Mutations in a nanobody designed against a fungal thioredoxin

Target, thioredoxin from Agaricomycetes incertae sedis: MDATPKVFEDIVLKGGRKPVIVDFYADWCQPCRMLSPTLEQYTEDKSITDGKEFDLVTVDIDKQQELAAQYQVKSLPTVIAFKNGKQIDSFVGAIAPGLVRKFLMSL

Starting nanobody (VHH): QVQLQESGGGLVQAGGSLRLSCAASGTTDPIYAMGWYRQAPGKEREFVAAITRDGSTTYADSVKGRFTISRDNAKNTVYLQMNSLKPEDTAVYYCAVFPDNERRGLLHLYWGQGTQVTVSS

Co-folded model of the target and the binder:
């Protein structure tokens, strides 16, 4: 689900206790292309995460410059987790799938 | 830290051309991607064009066919050839570079100070 400011407000900022994973990326960013499929799979398939559920929002920094600036995105990929409308954790870089799972399970 | 030196902006009449340059220094990391963004008065910054180390390019729809991005990998320099300029192209143009941090699988994002392009009718 690719974000507009409206989608970001409605899904991320007005979200509840289910974590929302926000993936800041660009189409030309190869590390982003390596990470994004893992994020998509692990947020869609709750059997991978022991039944925990997540929403995934993707933000193309080339289309959403203001959002990228607002969250001070200085590296790609940058992944920020939100719960109850608040940022609770983040990581940068195309980390290994095992570390992605560990990140998701800690939320 | 990465230092960016932009040049080539200025005043030009509609229909004219300008060529922007941006040289990057201060990093030993390969620069994976370089690009241009712009911000007109009272508007949000928008993407213009990007080019990767292997030469792949991406353009905003508003500039396709008029602007050409290129790079010189030996000089870590990116260029933006802007042809058929319109008054709506008036903006501060920012260079952006994305050095590749191989150890962390990420691209850092660095911005230039901007160069003014003014297109008069």
């Amino acid at each position: 689900m690719d974000a507009t400011p409206k989608v970001f407000e409605d899904i991320v900022l007005k979200g509840g206790r289910k974590p929302v994973i926000v993936d800041f990326y660009a189409d030309w960013c190869q590390p982003c292309r390596m990470l994004s499929p893992t994020l998509e799979q692990y947020t869609e398939d709750k059997s991978i995460t022991d039944g925990k559920e997540f929403d995934l929002v993707t933000v193309d920094i080339d289309k959403q410059q203001e959002l990228a600036a607002q969250y001070q995105v200085k590296s790609l990929p940058t992944v920020i987790a939100f719960k109850n409308g608040k940022q609770i954790d983040s990581f940068v870089g195309a980390i290994a799938p095992g570390l992605v799972r560990k990140f998701l399970m800690s939320l | 830290q990465v230092q960016l030196q932009e040049s080539g902006g200025g005043l030009v009449q509609a229909g004219g051309s300008l060529r922007l340059s941006c040289a990057a220094s201060g990093t030993t990391d390969p620069i994976y991607a370089m690009g241009w963004y712009r911000q007109a008065p009272g508007k949000e910054r928008e993407f213009v064009a990007a080019i990767t180390r292997d030469g792949s390019t991406t353009y905003a729809d508003s500039v396709k066919g008029r602007f050409t991005i290129s790079r010189d990998n030996a000089k870590n320099t990116v260029y933006l050839q802007m042809n058929s300029l319109k008054p709506e192209d008036t903006a501060v143009y920012y260079c952006a570079v994305f050095p590749d941090n191989e150890r962390r699988g990420l691209l850092h994002l660095y911005w230039g100070q901007g160069t003014q392009v003014t297109v008069s009718s």

The site comprised the target's Trp28 to Pro31 segment, the Val73 to Pro77 loop, Val92 to Ala94, and nearby Met34, Ile61, Asp62, Gln65 and Glu66. Residues were numbered sequentially along each chain, not by an antibody scheme. All structures and outcomes described here were predicted computationally, and none was tested by experiment.

Trial 1 changed the nanobody's Tyr32 (CDR1) and Phe98 (CDR3) to Ile. Both had rested against target Trp28; Tyr32 also hydrogen-bonded to its backbone and touched Gln30. The variant ranked far worse than the starting design, which remained the current lead. No reliable binding pose emerged, possibly because Trp28 needed aromatic neighbours, though the two effects could not be separated.

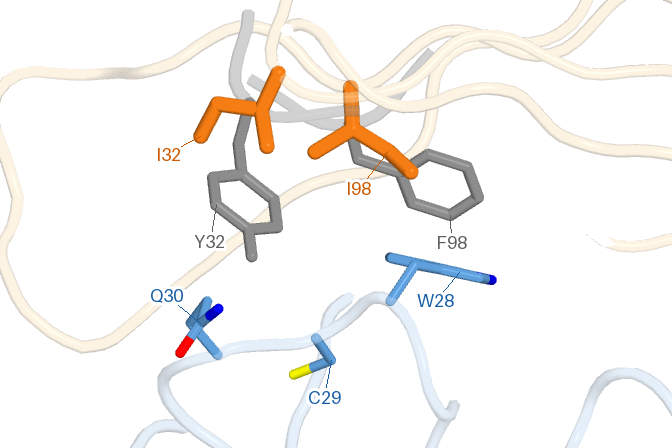
Tyr32 to Ile and Phe98 to Ile near target Trp28, Cys29 and Gln30, with old side chains gray, new ones orange and target residues blue. In every panel, a dashed line is a polar contact in that particular model; only those that persist from model to model count as bonds in the text.

Trial 2 mutated Leu109 to Met in CDR3. The leucine had touched target Lys74 and formed a backbone hydrogen bond with it. The mutation was expected to enhance affinity and was kept. Methionine preserved those contacts and added Ile61, Ser75 and Leu76, suggesting that its longer, flexible chain reached more of this partly hydrophobic patch.

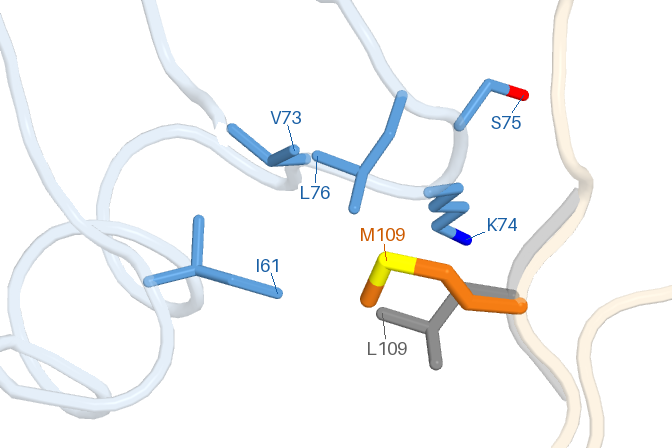
Leu109 to Met beside target Ile61 and Val73 to Leu76.

In trial 3, CDR3's His108, hydrogen-bonded to target Ser75, became Lys. This variant was a better predicted binder and became the current lead. Lysine only grazed Lys74 and Ser75, so the contacts did not explain the gain.

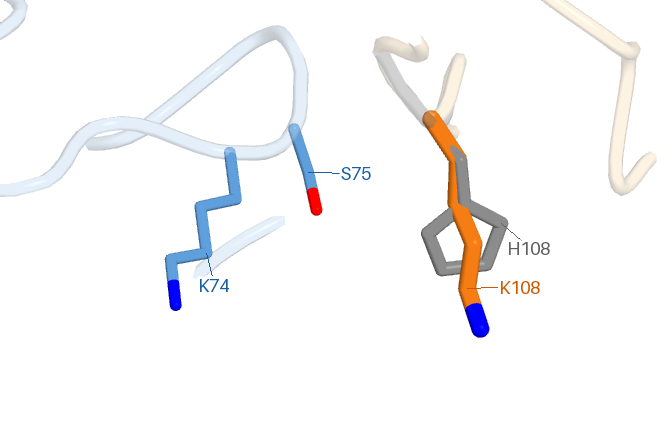
His108 to Lys beside target Lys74 and Ser75.

Trial 4 changed Met109 to Gln. The methionine now lay against target Ile61 and Val73 to Leu76. The variant ranked far worse and was discarded. Only the backbone bond to Lys74 survived. Since glutamine is similar in length, its polar amide was probably unsuited to this patch.

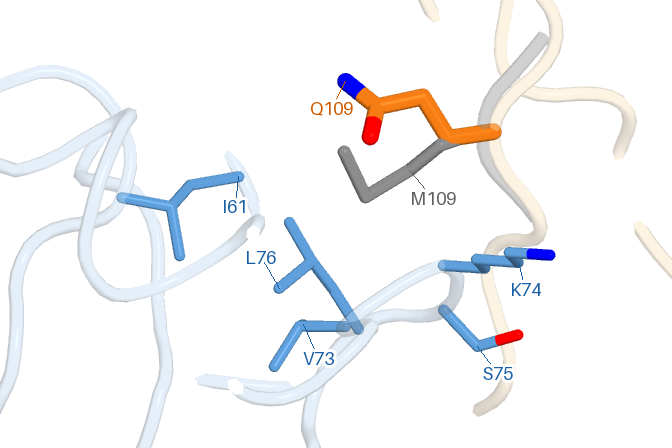
Met109 to Gln beside target Ile61 and Val73 to Leu76.

Trial 5 combined Tyr32 to Thr with Gly105 to Met in CDR3. Tyr32 had contacted target Trp28 and Gln30, while Gly105 had shared a backbone hydrogen bond with Ala94. The pair was expected to reduce affinity and was dropped. Met105 kept that bond and added contact with Met34 and Ala94, but Thr32 scarcely reached Trp28. The nanobody's Tyr37 and Ala50 also lost contact with Asp62 and Trp28, respectively. Losses around Trp28 may have outweighed any gain at position 105.

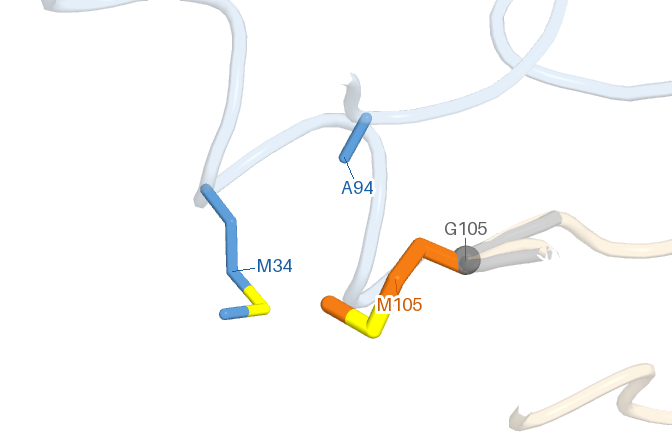
Gly105 to Met beside target Met34 and Ala94.

Trial 6 mutated Ala50 to Asn in CDR2, where the alanine had touched target Trp28. The result was a far better predicted binder and took over as the current lead. Asparagine also touched Trp28, with no new partner to account for so large a gain; it may simply have fitted the indole ring more closely.

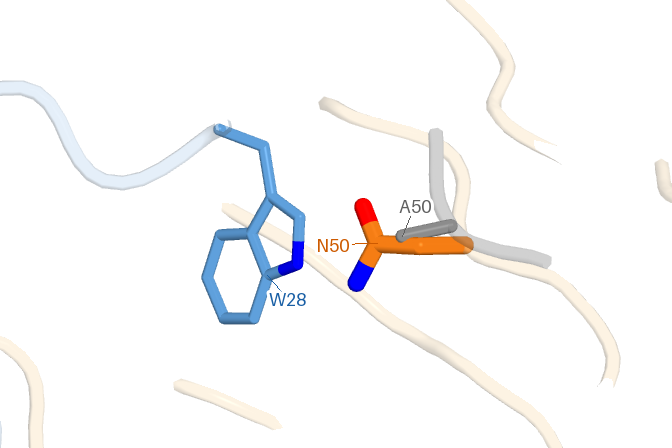
Ala50 to Asn beside target Trp28.

In trial 7, Phe98, another neighbour of target Trp28, became Pro. The variant ranked far worse and was rejected. It could not be placed reliably on the target. Loss of the aromatic ring was a likely cause, although proline might also have distorted the base of CDR3.

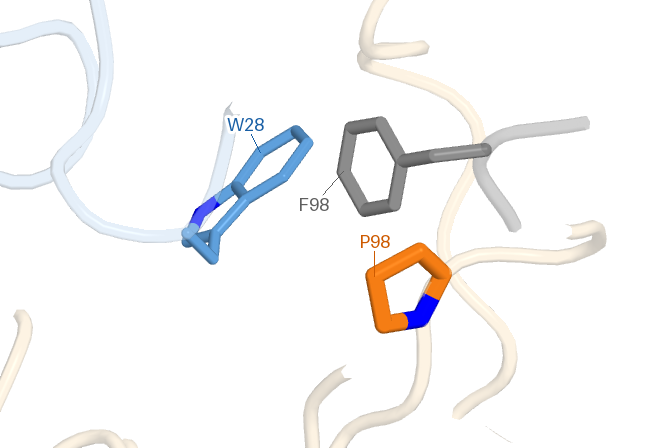
Phe98 to Pro near target Trp28.

Trial 8 paired Leu107 to Ile with Lys108 to Tyr in CDR3. Leu107 had lain against target Trp28, Cys29 and Pro31, with a backbone hydrogen bond to Leu76; Lys108 had only brushed Lys74 and Ser75. This was a poorer predicted binder, and the current lead stood. Both replacements retained their predecessors' contacts, but the nanobody's Met109 lost Ile61 and Ser75. Either isoleucine's branching near the backbone or tyrosine's bulk could have shifted the loop.

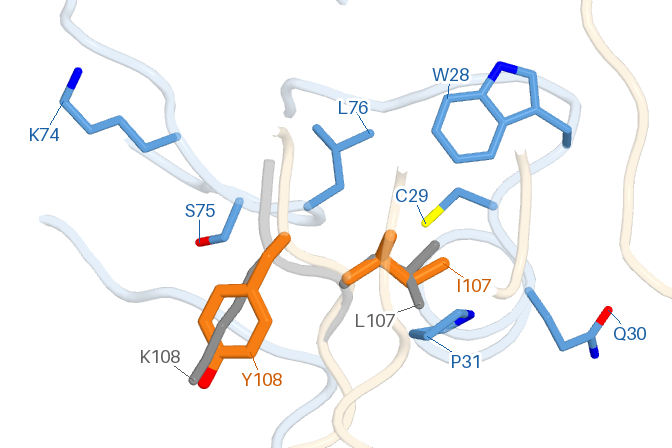
Leu107 to Ile and Lys108 to Tyr near target Trp28 to Pro31 and Lys74 to Leu76.

Trial 9 changed Asn101 to Asp and Gly105 to Leu, both in CDR3. Asn101 had made no persistent target contact, and Gly105 only its backbone bond to Ala94. The variant ranked better, and both mutations were carried forward. Leu105 kept the bond and nestled against Met34 and Ala94, while Asp101 stayed clear of the target. The added hydrophobic contact was a plausible explanation, but neither mutation was tested alone.

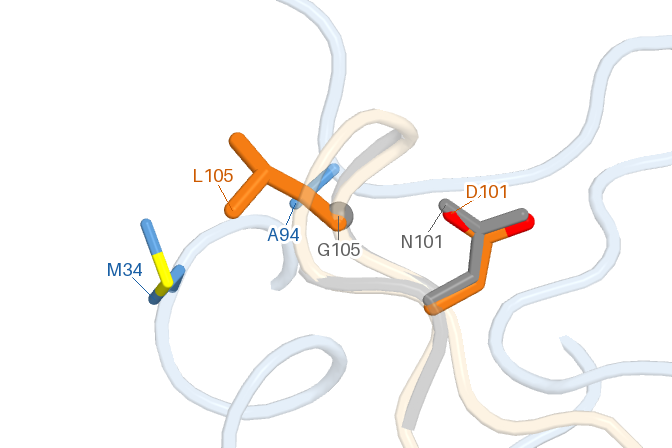
Gly105 to Leu and Asn101 to Asp, shown with target Met34 and Ala94.

Trial 10 mutated Phe98 to Gly, removing the side chain that met target Trp28. This was expected to reduce affinity greatly and was not kept. No dependable pose was found, consistent with a gap left beside the tryptophan.

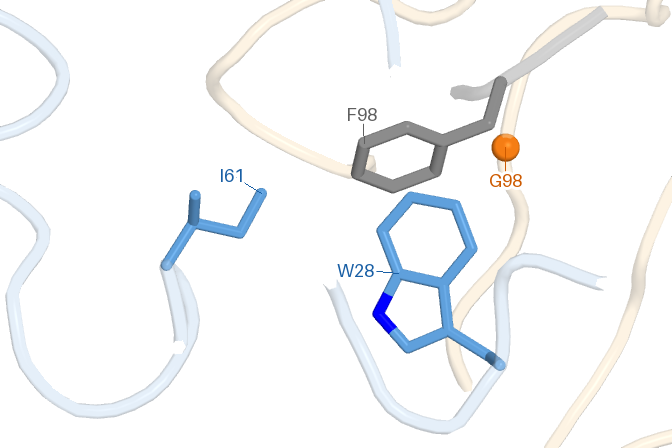
Phe98 to Gly near target Trp28 and Ile61.

In trial 11, Ala33 of CDR1, whose methyl group touched target Trp28, became Asn. The variant was a far poorer predicted binder and was set aside. It had no well-defined pose, perhaps because the larger, polar side chain crowded the tryptophan.

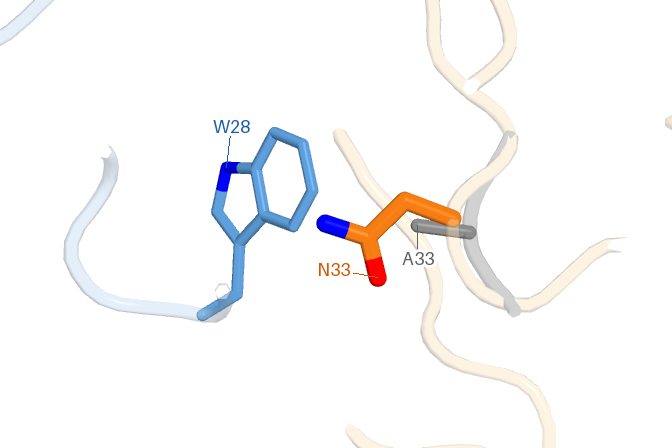
Ala33 to Asn, laid onto the earlier design's pose beside target Trp28.

Trial 12 changed the same Ala33, next to target Trp28, to Ser. The variant ranked far worse, so alanine stayed. Again the complex could not be modelled reliably. Serine adds only a hydroxyl, suggesting that this position tolerated little extra size or polarity.

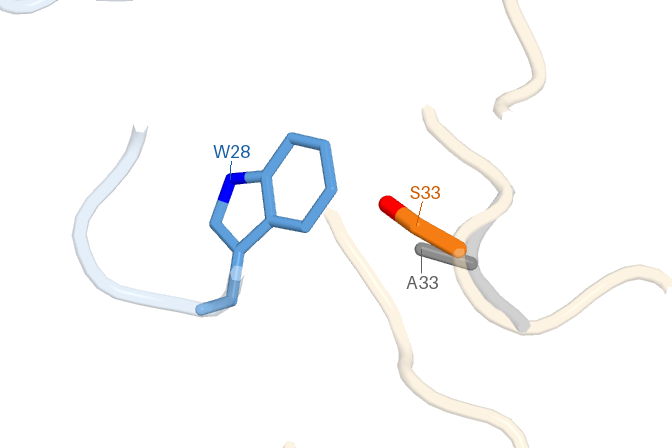
Ala33 to Ser, laid onto the earlier design's pose beside target Trp28.

Trial 13 mutated Leu106 to Tyr in CDR3, where leucine had touched target Ser75, Val92 and Gly93. Predicted affinity was essentially unchanged, and the current lead was retained. Tyrosine kept Ser75 and Val92 but lost Gly93. Elsewhere in the nanobody, Leu105 lost its packing with Met34 and Ala94, while Tyr32 gained a hydrogen bond to the Gln30 backbone. These changes may have cancelled out.

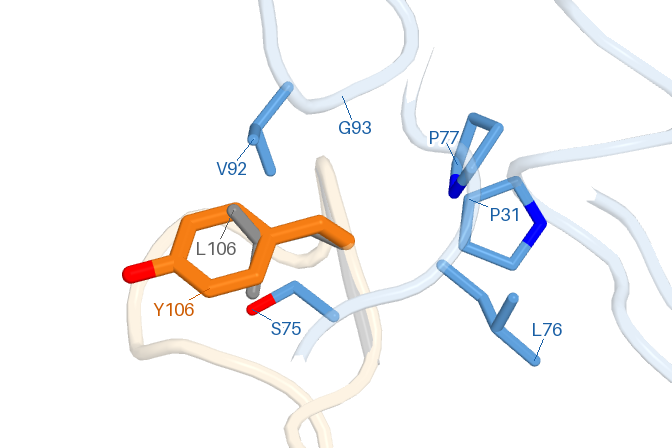
Leu106 to Tyr near target Ser75, Val92 and Gly93.

Trial 14 combined Tyr32 to Arg with Leu105 to Phe. The tyrosine had contacted target Trp28 and Gln30, and the leucine Met34 and Ala94. The pair ranked worse and was not adopted. Phe105 reproduced leucine's contacts, whereas Arg32 lost the hydrogen bond and hardly reached either partner. Position 32 was therefore the likelier cause, though its effect was not isolated.

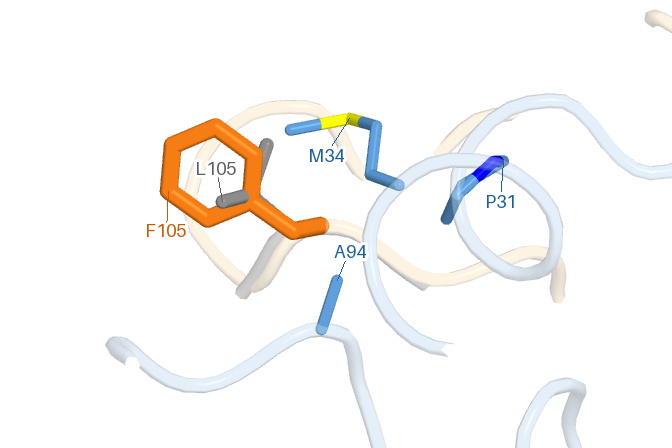
Leu105 to Phe near target Pro31, Met34 and Ala94.

In trial 15, Phe98, in contact with target Trp28, became Val. This was a far poorer predicted binder and was discarded. Its placement was uncertain, as with every other replacement of Phe98, implying that a small hydrophobic group could not substitute for the ring.

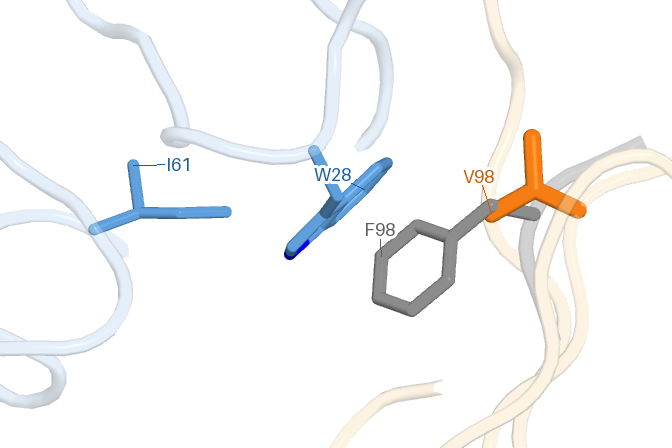
Phe98 to Val near target Trp28 and Ile61.

Trial 16 changed Tyr32 to Phe. The tyrosine had touched target Trp28 and Gln30 and hydrogen-bonded to the Trp28 backbone. The variant ranked about the same, and tyrosine was retained. Phenylalanine lost the bond but kept both packing contacts, suggesting that the ring mattered more than the hydroxyl.

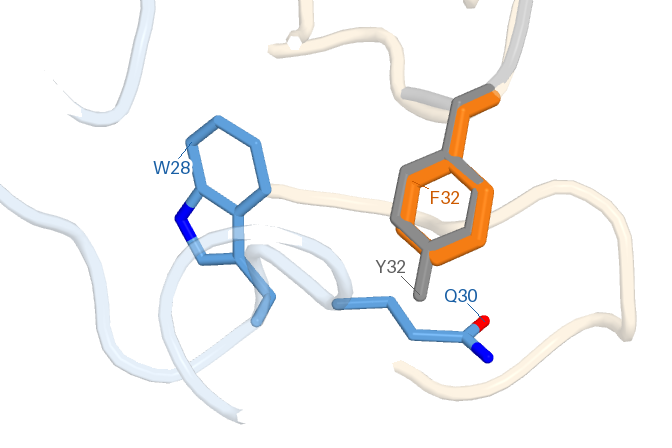
Tyr32 to Phe beside target Trp28 and Gln30.

The best design overall came from trial 9 and carried Ala50 to Asn, Asn101 to Asp, Gly105 to Leu, His108 to Lys and Leu109 to Met. It ranked far better than the start, and its interface was predicted with confidence.

Final nanobody: QVQLQESGGGLVQAGGSLRLSCAASGTTDPIYAMGWYRQAPGKEREFVANITRDGSTTYADSVKGRFTISRDNAKNTVYLQMNSLKPEDTAVYYCAVFPDDERRLLLKMYWGQGTQVTVSS

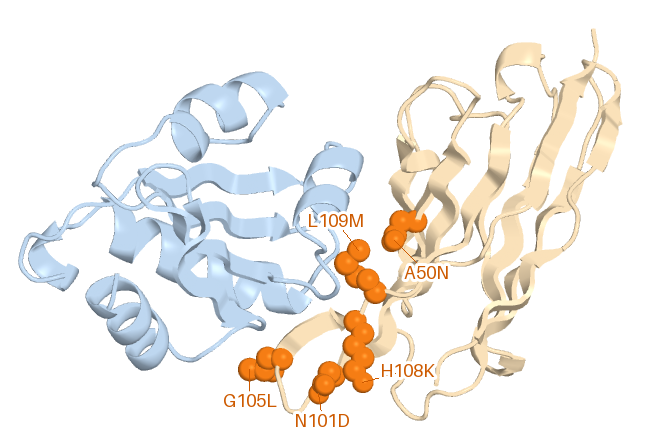
The final complex, with the target pale blue, the nanobody pale orange and side chains differing from the start as orange spheres.

The predictions favored, above all, close packing around target Trp28, with an aromatic ring at nanobody position 32, Ala at 33, Asn at 50, Phe at 98 and Leu at 107. They also favored CDR3 residues 105, 107 and 109 forming backbone hydrogen bonds to target Ala94, Leu76 and Lys74, with flexible, nonpolar Met at 109 and probably a hydrophobic side chain at 105 facing Met34. Position 106 accepted Leu or Tyr, and Lys was preferred to His at 108. Framework Tyr37, Arg45 and Phe47 met target Asp62 and Gln65, but were never varied. The changes to avoid were smaller, nonaromatic residues at 98, polar residues at 33 or 109 and, on the evidence of paired mutations only, loss of the aromatic ring at 32.